# Reading a nanobody interface on Gp048

The starting design was a nanobody, a single antibody domain of 123 residues, modelled against a helical face of Gp048 and the strand and loop beside it. Every structure and binding effect described here was predicted by computer, and none was measured.

The Gp048 target sequence: MTDKVEQLIQEKNLTAPRITPEHIDSVIVDETYTVLPSGKVMVCELILKNGFSVRGESSCVSIENFDRDIGILVSRRNAVDQIWQLEGYLLQQRLHEEAEANDLVASLGGDDCEGCKI

The starting nanobody sequence: QVQLQESGGGLVQPGGSLRLSCAASGDGFSSFDVGWYRQAPGHQRELVAVKFTTGSSYYTESVKGRFTISRDNARKMVYLQMNSLKPEDTAVYYCNAINFNGGRIFSPDDNYWGQGTQVTVSS

Co-folded model of the target and the binder:
């Protein structure tokens, strides 16, 4: 009985994962900043641990208003938003795959397989 | 309106540590990206570190691995832990809060600064 309760707790923990800011920071391994030829646009590129990359941009209406530090802040924030979207998709896909696996197991459990042991 | 007040600066030997604090007052602190800039005599003010509203952090290259920024929205505080300090870190450190309203273009509405706190690293 105690083992079954602990097993259920662990299964619920596995089915309620979330993405944290610490995880997002942990997947970034490099960052670069490039001002495009107009002098008004900065592009941030973040290189991720798995080798993929994301980019974010910032721009200003007048070149006199261009500020490198503001460009860094805005472009990086926009690049990080792309990581949140990617990680959200990956989490949703994992939950979908788990649900399909659970449905298959429930289907098999409703009709015992004679002579097989999986 | 946000008002910012730094504290924790001082004199320290190379290799030492300091922790800067920034107390915020006013409305909307949790919606601001918060951070630290520094300015040495004869130099332009430079960005040091930012803690974004999303929880992500940025550090300028010269401080990566040595400085850690954190924030506490409930207490309206921003912190900068500075380890392995070097003479080149000597500057006035300014707390900053800025809200871009999610825009992709430069529109730095609601940009607030503290008065600064002096950090001196000398042998």
């Amino acid at each position: 009985m105690t083992d079954k309760v602990e097993q259920l707790i662990q299964e619920k923990n596995l089915t309620a994962p979330r993405i944290t800011p610490e995880h997002i920071d942990s997947v970034i391994v490099d960052e670069t900043y490039t001002v495009l030829p107009s002098g008004k646009v900065m592009v941030c590129e973040l290189i991720l641990k798995n080798g993929f990359s994301v980019r974010g941009e910032s721009s200003c209406v007048s070149i006199e208003n261009f500020d490198r530090d503001i460009g860094i802040l805005v472009s990086r924030r926009n690049a990080v938003d792309q990581i949140w979207q990617l990680e959200g998709y990956l989490l949703q896909q994992r939950l979908h795959e788990e649900a399909e696996a659970n449905d298959l197991v429930a289907s098999l459990g409703g009709d015992d397989c004679e002579g097989c042991k999986i | 309106q946000v008002q910012l007040q730094e504290s924790g600066g001082g004199l320290v030997q190379p290799g030492g540590s300091l922790r800067l604090s920034c107390a915020a007052s006013g409305d909307g602190f949790s919606s601001f990206d918060v951070g630290w800039y520094r300015q040495a005599p004869g130099h332009q003010r430079e960005l040091v570190a930012v803690k974004f509203t999303t929880g992500s952090s940025y550090y300028t290259e010269s401080v990566k691995g040595r400085f850690t920024i954190s924030r506490d929205n409930a207490r309206k505080m921003v912190y900068l832990q500075m380890n392995s300090l070097k003479p080149e870190d000597t500057a006035v450190y300014y707390c900053n809060a800025i809200n871009f309203n999610g825009g992709r273009i430069f529109s730095p509405d609601d940009n607030y600064w503290g008065q600064g706190t002096q950090v001196t690293v000398s042998s």

Residues are numbered sequentially along each chain, not by an antibody numbering scheme.

The binder's CDR2 loop lay across the target helix carrying I72, L73, R76 and R77, with its F52 and Y58 providing aromatic surfaces and its S56 and S57 making hydrogen bonds. From CDR3, F100 rested on the same helix, while R104 and F106 reached the strand around target S59. The framework joined in, with Y37 and L47 against target D69 and K64 in a salt bridge with target E31.

Each variant carried a pair of changes and was compared with the incumbent, the best design up to that point.

## CDR2 across the helix

The first variant combined S57T and Y58H, and the calculation strongly disfavored it. In the starting design, the backbone of binder S57 hydrogen-bonded to target R76, and the Y58 ring lay against target Y33, I72 and R76. The variant had no reliable docked arrangement from which to read new contacts. Histidine is smaller and more polar than tyrosine and may have covered that patch poorly, though the two changes could not be separated.

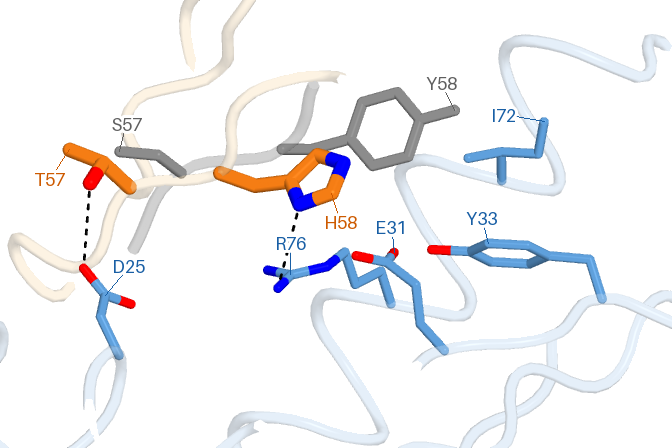
Binder changes Y58H and S57T near target D25, Y33, I72 and R76, with old side chains in gray, new ones in orange and target residues in blue. Each close-up shows one of several predicted models, with close polar atoms joined by dashes; the text goes by what most predictions agree on, which may be fewer bonds.

Y58Q with P108V was also heavily disfavored. Glutamine removed the ring that had covered target Y33, I72 and R76, while valine replaced a CDR3 proline resting on target I70. The model could not place this binder with confidence. A lost aromatic surface was the common thread with the previous variant, although giving up proline could also have loosened CDR3.

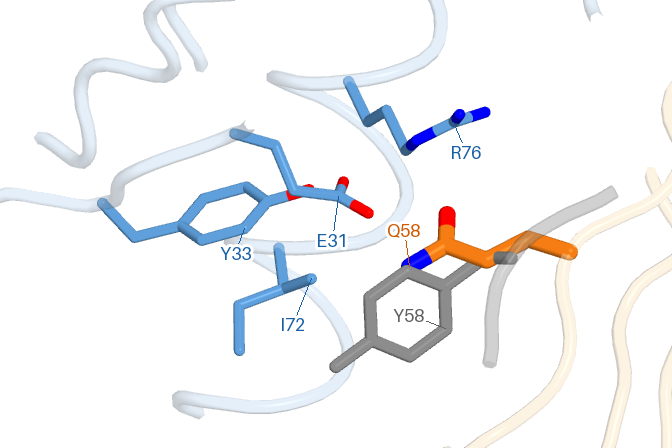
Binder Y58Q beside target E31, Y33, I72 and R76.

For F52V and S56R, the calculation came down firmly against the pair. Binder F52 had spanned target L73, R76 and R77, and S56 had hydrogen-bonded to target D25 and R76. No dependable complex emerged. Valine has much less reach than phenylalanine, and arginine would bring bulk and positive charge close to target R76, so either could have been responsible.

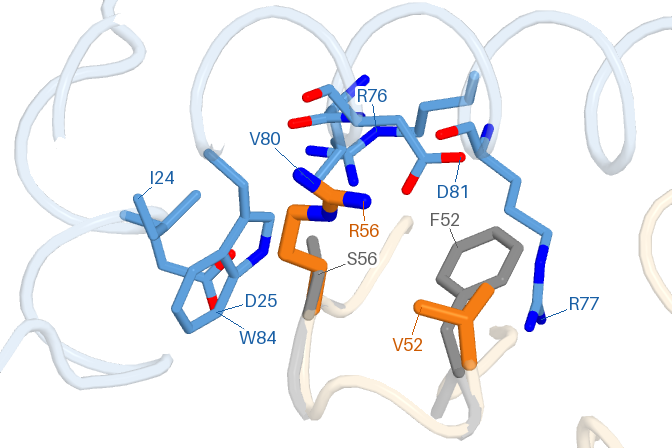
Binder S56R and F52V, laid onto the earlier design's pose, near target D25, R76, R77 and W84.

Pairing V50I in CDR2 with G103T in CDR3 gave another strongly disfavored variant. Binder V50 had sat against target L73, and G103 had only grazed target V74. The new binder's position was too uncertain to interpret. Perhaps the extra carbon crowded L73, or threonine restricted a loop shape that glycine allowed. The starting design remained the incumbent.

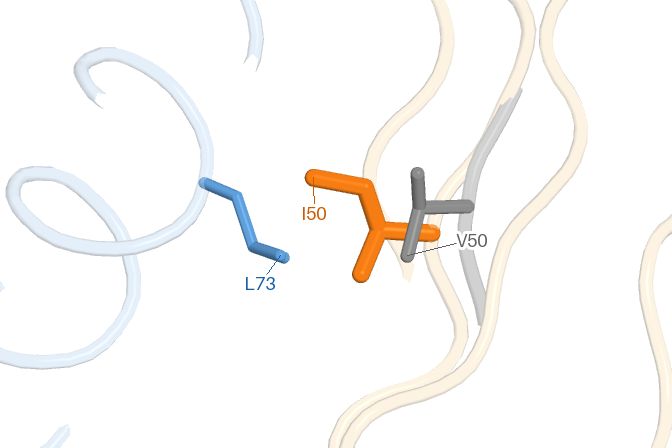
Binder V50I next to target L73.

## CDR3 along the helix

The calculation favored the next variant, F100I with N111Q. Binder F100 had covered target I70, L73 and V74, whereas the isoleucine leaned on target R77, whose long side chain offers a nonpolar stretch as well as a charge. Binder N111 had no consistent partner, and glutamine just brushed target I70. Over in CDR2, the S57 backbone gained a hydrogen bond to target D25. A smaller hydrophobic residue may have let the whole binder settle differently, but neither change was tested alone. Both were carried forward in the new incumbent.

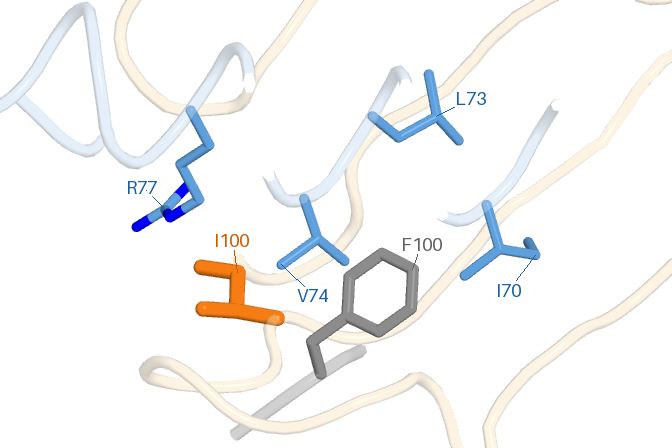
Binder F100I among target I70, L73, V74 and R77.

G103N and I105N together were neither favored nor disfavored. Binder position 103 went from skimming target N78 to skimming V74 and N78, and position 105 lost its faint touch on target S59 and C60. Elsewhere, binder I100 gained a backbone hydrogen bond to target R77, and F106 reached target N65, with no net benefit. Glycine was evidently not indispensable at 103. The incumbent stayed.

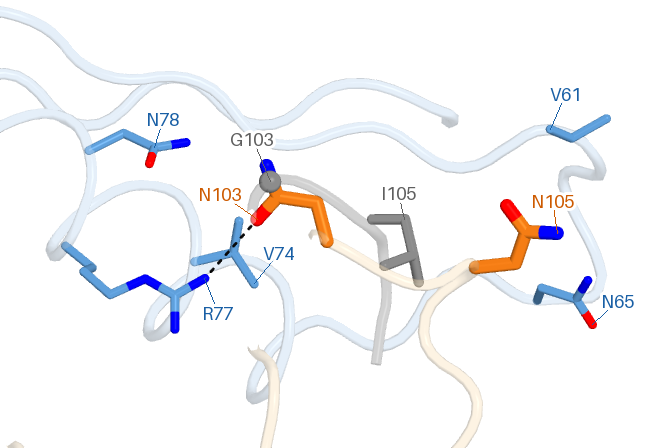
Binder G103N and I105N near target V61, N65, V74 and N78, with the old binder laid onto the new pose.

## The rim around target D25

F52E with S56Q was disfavored by the calculation. The binder's new glutamate formed a salt bridge with target R77 but gave up the phenylalanine's packing on L73 and R76. The glutamine reached target P21, I24, V80 and W84 and hydrogen-bonded to D25 and W84, though it lacked serine's bond to R76. Meanwhile, binder S57 lost its backbone bond to target R76, and Y58 came away from target Y33. The new contacts apparently did not make up for disturbing the rest of CDR2.

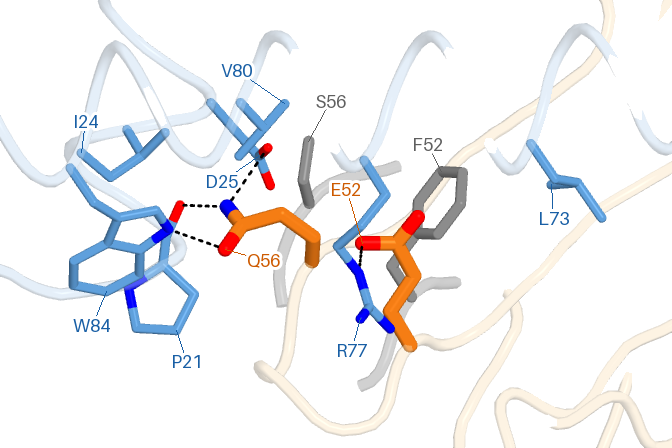
Binder S56Q and F52E with target P21, I24, D25, L73, R77, V80 and W84.

S57T returned alongside I105E, and the calculation favored this combination. The binder's threonine kept the backbone hydrogen bonds to target D25 and R76 and added a side-chain bond to D25. Its branched shape may have helped orient the hydroxyl. Position 105 stayed peripheral, trading a light touch on target S59 and C60 for one on S59 and V61, a plausible setting for a water-loving glutamate. The pair was carried into the incumbent, and the result suggested that Y58H had been the main liability in the first variant.

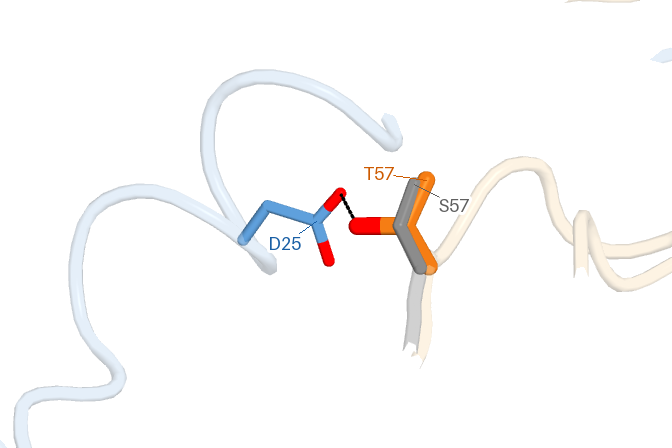
Binder S57T beside target D25.

The variant carrying S56Y and I100D was sharply disfavored. In the incumbent's model, binder S56 bonded to target D25 and R76, and I100 now lay on target L73 and V74. The variant found no convincing placement. Aspartate would put a charge on a greasy patch, which is usually costly, and tyrosine may have been too large for the serine's site.

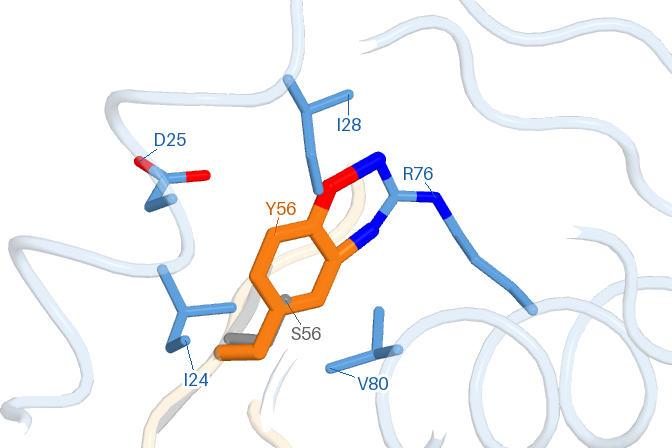
Binder S56Y near target I24, D25, I28, R76 and V80.

S56R, this time with R104Q, was again disfavored by a wide margin. Binder R104 had begun in a salt bridge with target E57, but by now had no consistent partner, while S56 still held target D25 and R76. The predicted docking was unreliable. Since position 104 had little to lose, the likelier cause was arginine at 56, which may have been crowded or repelled by target R76.

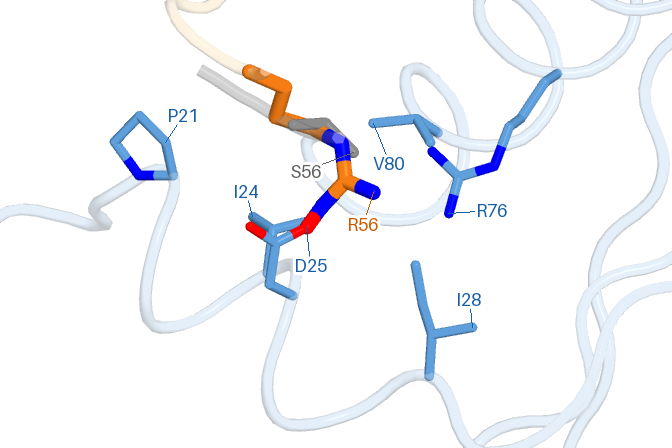
Binder S56R among target P21, I24, D25, R76 and V80.

## The aromatic positions of CDR2

The calculation strongly disfavored Y58T combined with E105V. Binder E105 had only skirted target S59 and V61, whereas Y58 still lay on target Y33, I72 and R76. Once more there was no trustworthy complex to inspect. Histidine, glutamine and threonine at 58 had now all accompanied the same result with different partner changes, which pointed to the tyrosine as an anchor.

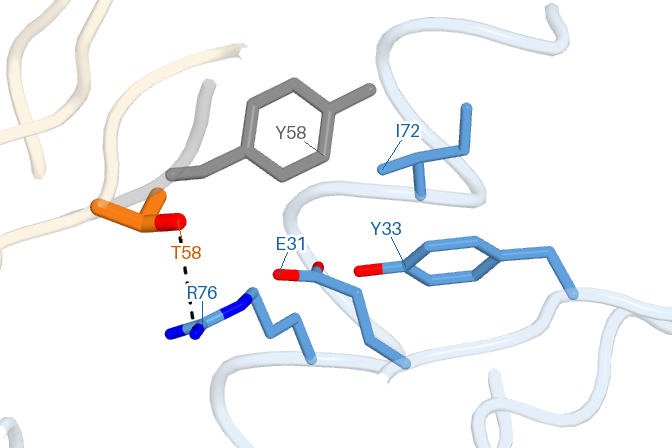
Binder Y58T beside target E31, Y33, I72 and R76.

With F52L and T53D, the variant was heavily disfavored. The binder's leucine kept contact with target R77 but lost L73, which phenylalanine had covered. Aspartate turned a glancing contact at position 53 into a salt bridge with target R77. As with F52E, pairing with that arginine came with lost packing on L73. An exposed salt bridge competes with water and may be a poor exchange for hydrophobic contact.

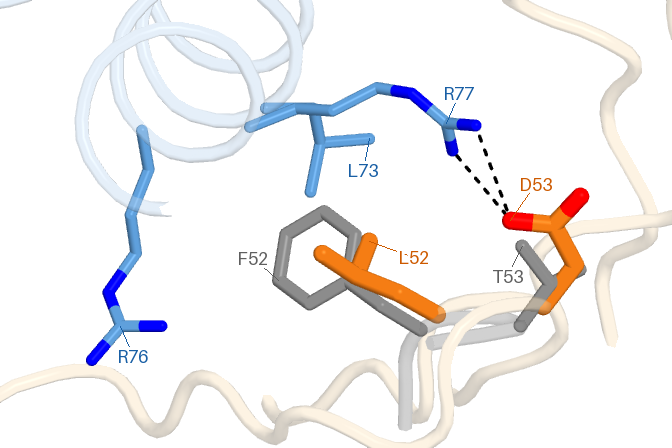
Binder F52L and T53D against target L73, R76 and R77.

## CDR3 by the strand and loop

S56T and R104L were favored by the calculation. The binder's threonine exchanged serine's hydrogen bonds to target D25 and R76 for packing on P21 and I24, so those bonds were apparently dispensable. Leucine replaced the idle arginine and nestled against target S59, C60, F66 and I70. Both changes added nonpolar contact, though the credit could not be divided between them. This variant became the incumbent.

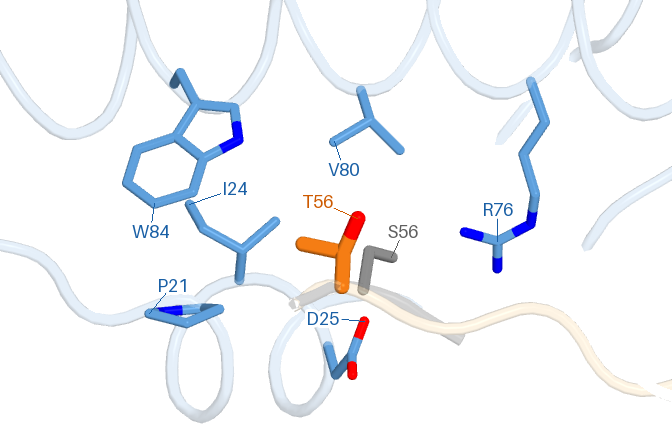
Binder S56T near target P21, I24, D25, R76, V80 and W84.

T57E with L104F left the calculation essentially unmoved. The binder's phenylalanine kept leucine's partners and spread onto target S58, N65, D67 and G71, and binder T56 gained contact with target D25. Glutamate at 57 retained the backbone bonds but replaced threonine's side-chain bond with a negative charge close to target D25. A gain and a penalty may have cancelled, or both may have been small. Neither change was kept.

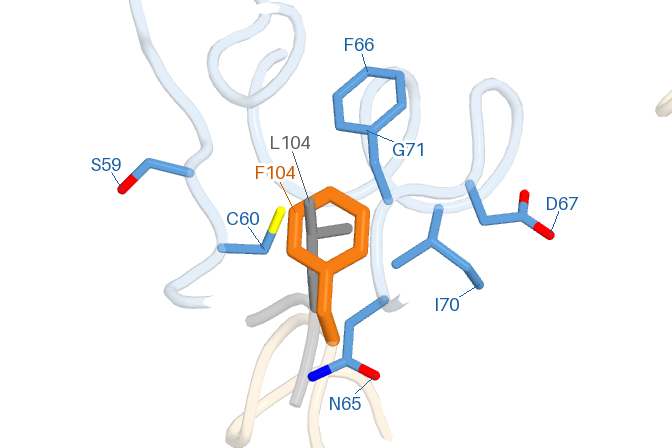
Binder L104F among target S59, C60, N65, F66, D67, I70 and G71.

N101S and L104A also came out about level with the incumbent. The binder's serine lost asparagine's hydrogen bond to target R77, and alanine only brushed target S59 and V61. Neighbors shifted in response: binder F106 picked up target S58 and S59, and I100 gained target I70 while leaving R77. CDR3 seemed able to redistribute its packing, which argued against leucine's own contacts being essential. The incumbent was retained.

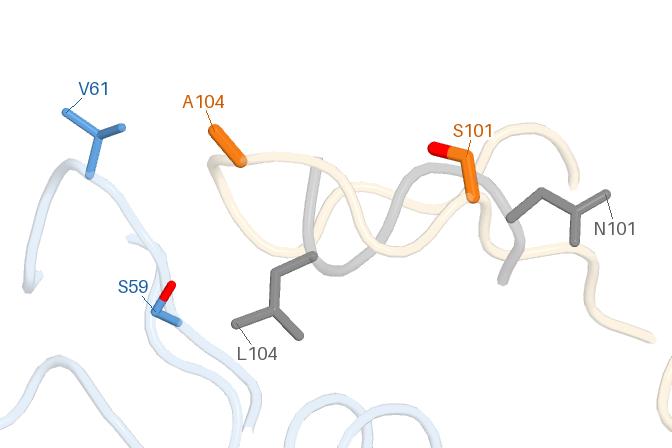
The binder variant with L104A and N101S near target S59 and V61, with the old binder laid onto the new pose.

## What Gp048 asks of a binder

The best design overall carried S56T, S57T, F100I, R104L, I105E and N111Q. The calculation strongly favored it over the start and placed it on the target with confidence. In its model, binder E105 also hydrogen-bonded to target N65 and the backbone of V61.

The final nanobody sequence: QVQLQESGGGLVQPGGSLRLSCAASGDGFSSFDVGWYRQAPGHQRELVAVKFTTGTTYYTESVKGRFTISRDNARKMVYLQMNSLKPEDTAVYYCNAININGGLEFSPDDQYWGQGTQVTVSS

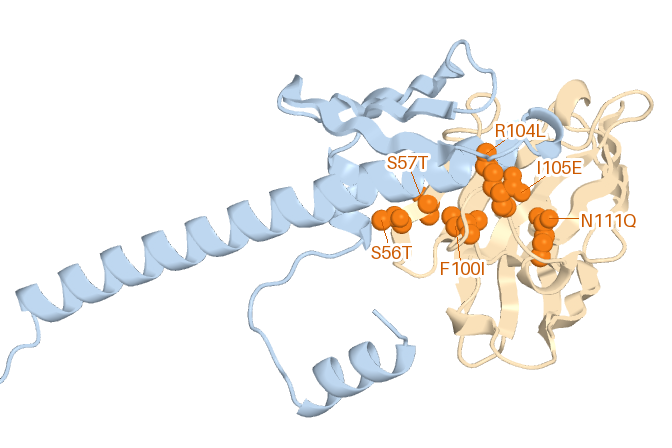
The whole final complex, with the target in pale blue, the binder in pale orange and the side chains that differ from the start as orange spheres.

The predictions favor hydrophobic cover along the target helix: binder F52 and V50 on L73, isoleucine at 100 over L73, V74 and R77, and above all Y58 against Y33, I72 and R76. The framework contacts with target D69 and E31 persisted but were never tested.

At the rim, they favor small side chains, with threonine at binder 56 against target P21 and I24 and threonine at 57 bonding to D25. Near the target's strand and loop they are more permissive. Alanine, leucine and phenylalanine were all accommodated at binder 104, and polar residues were tolerated at 105.

The predictions argue against replacing the aromatics at 52 and 58, putting long or bulky residues at 56, placing a charge at 100, or trading packing on target L73 for a salt bridge to R77. Because every change came with a partner, the patterns that recurred across variants deserve the most weight.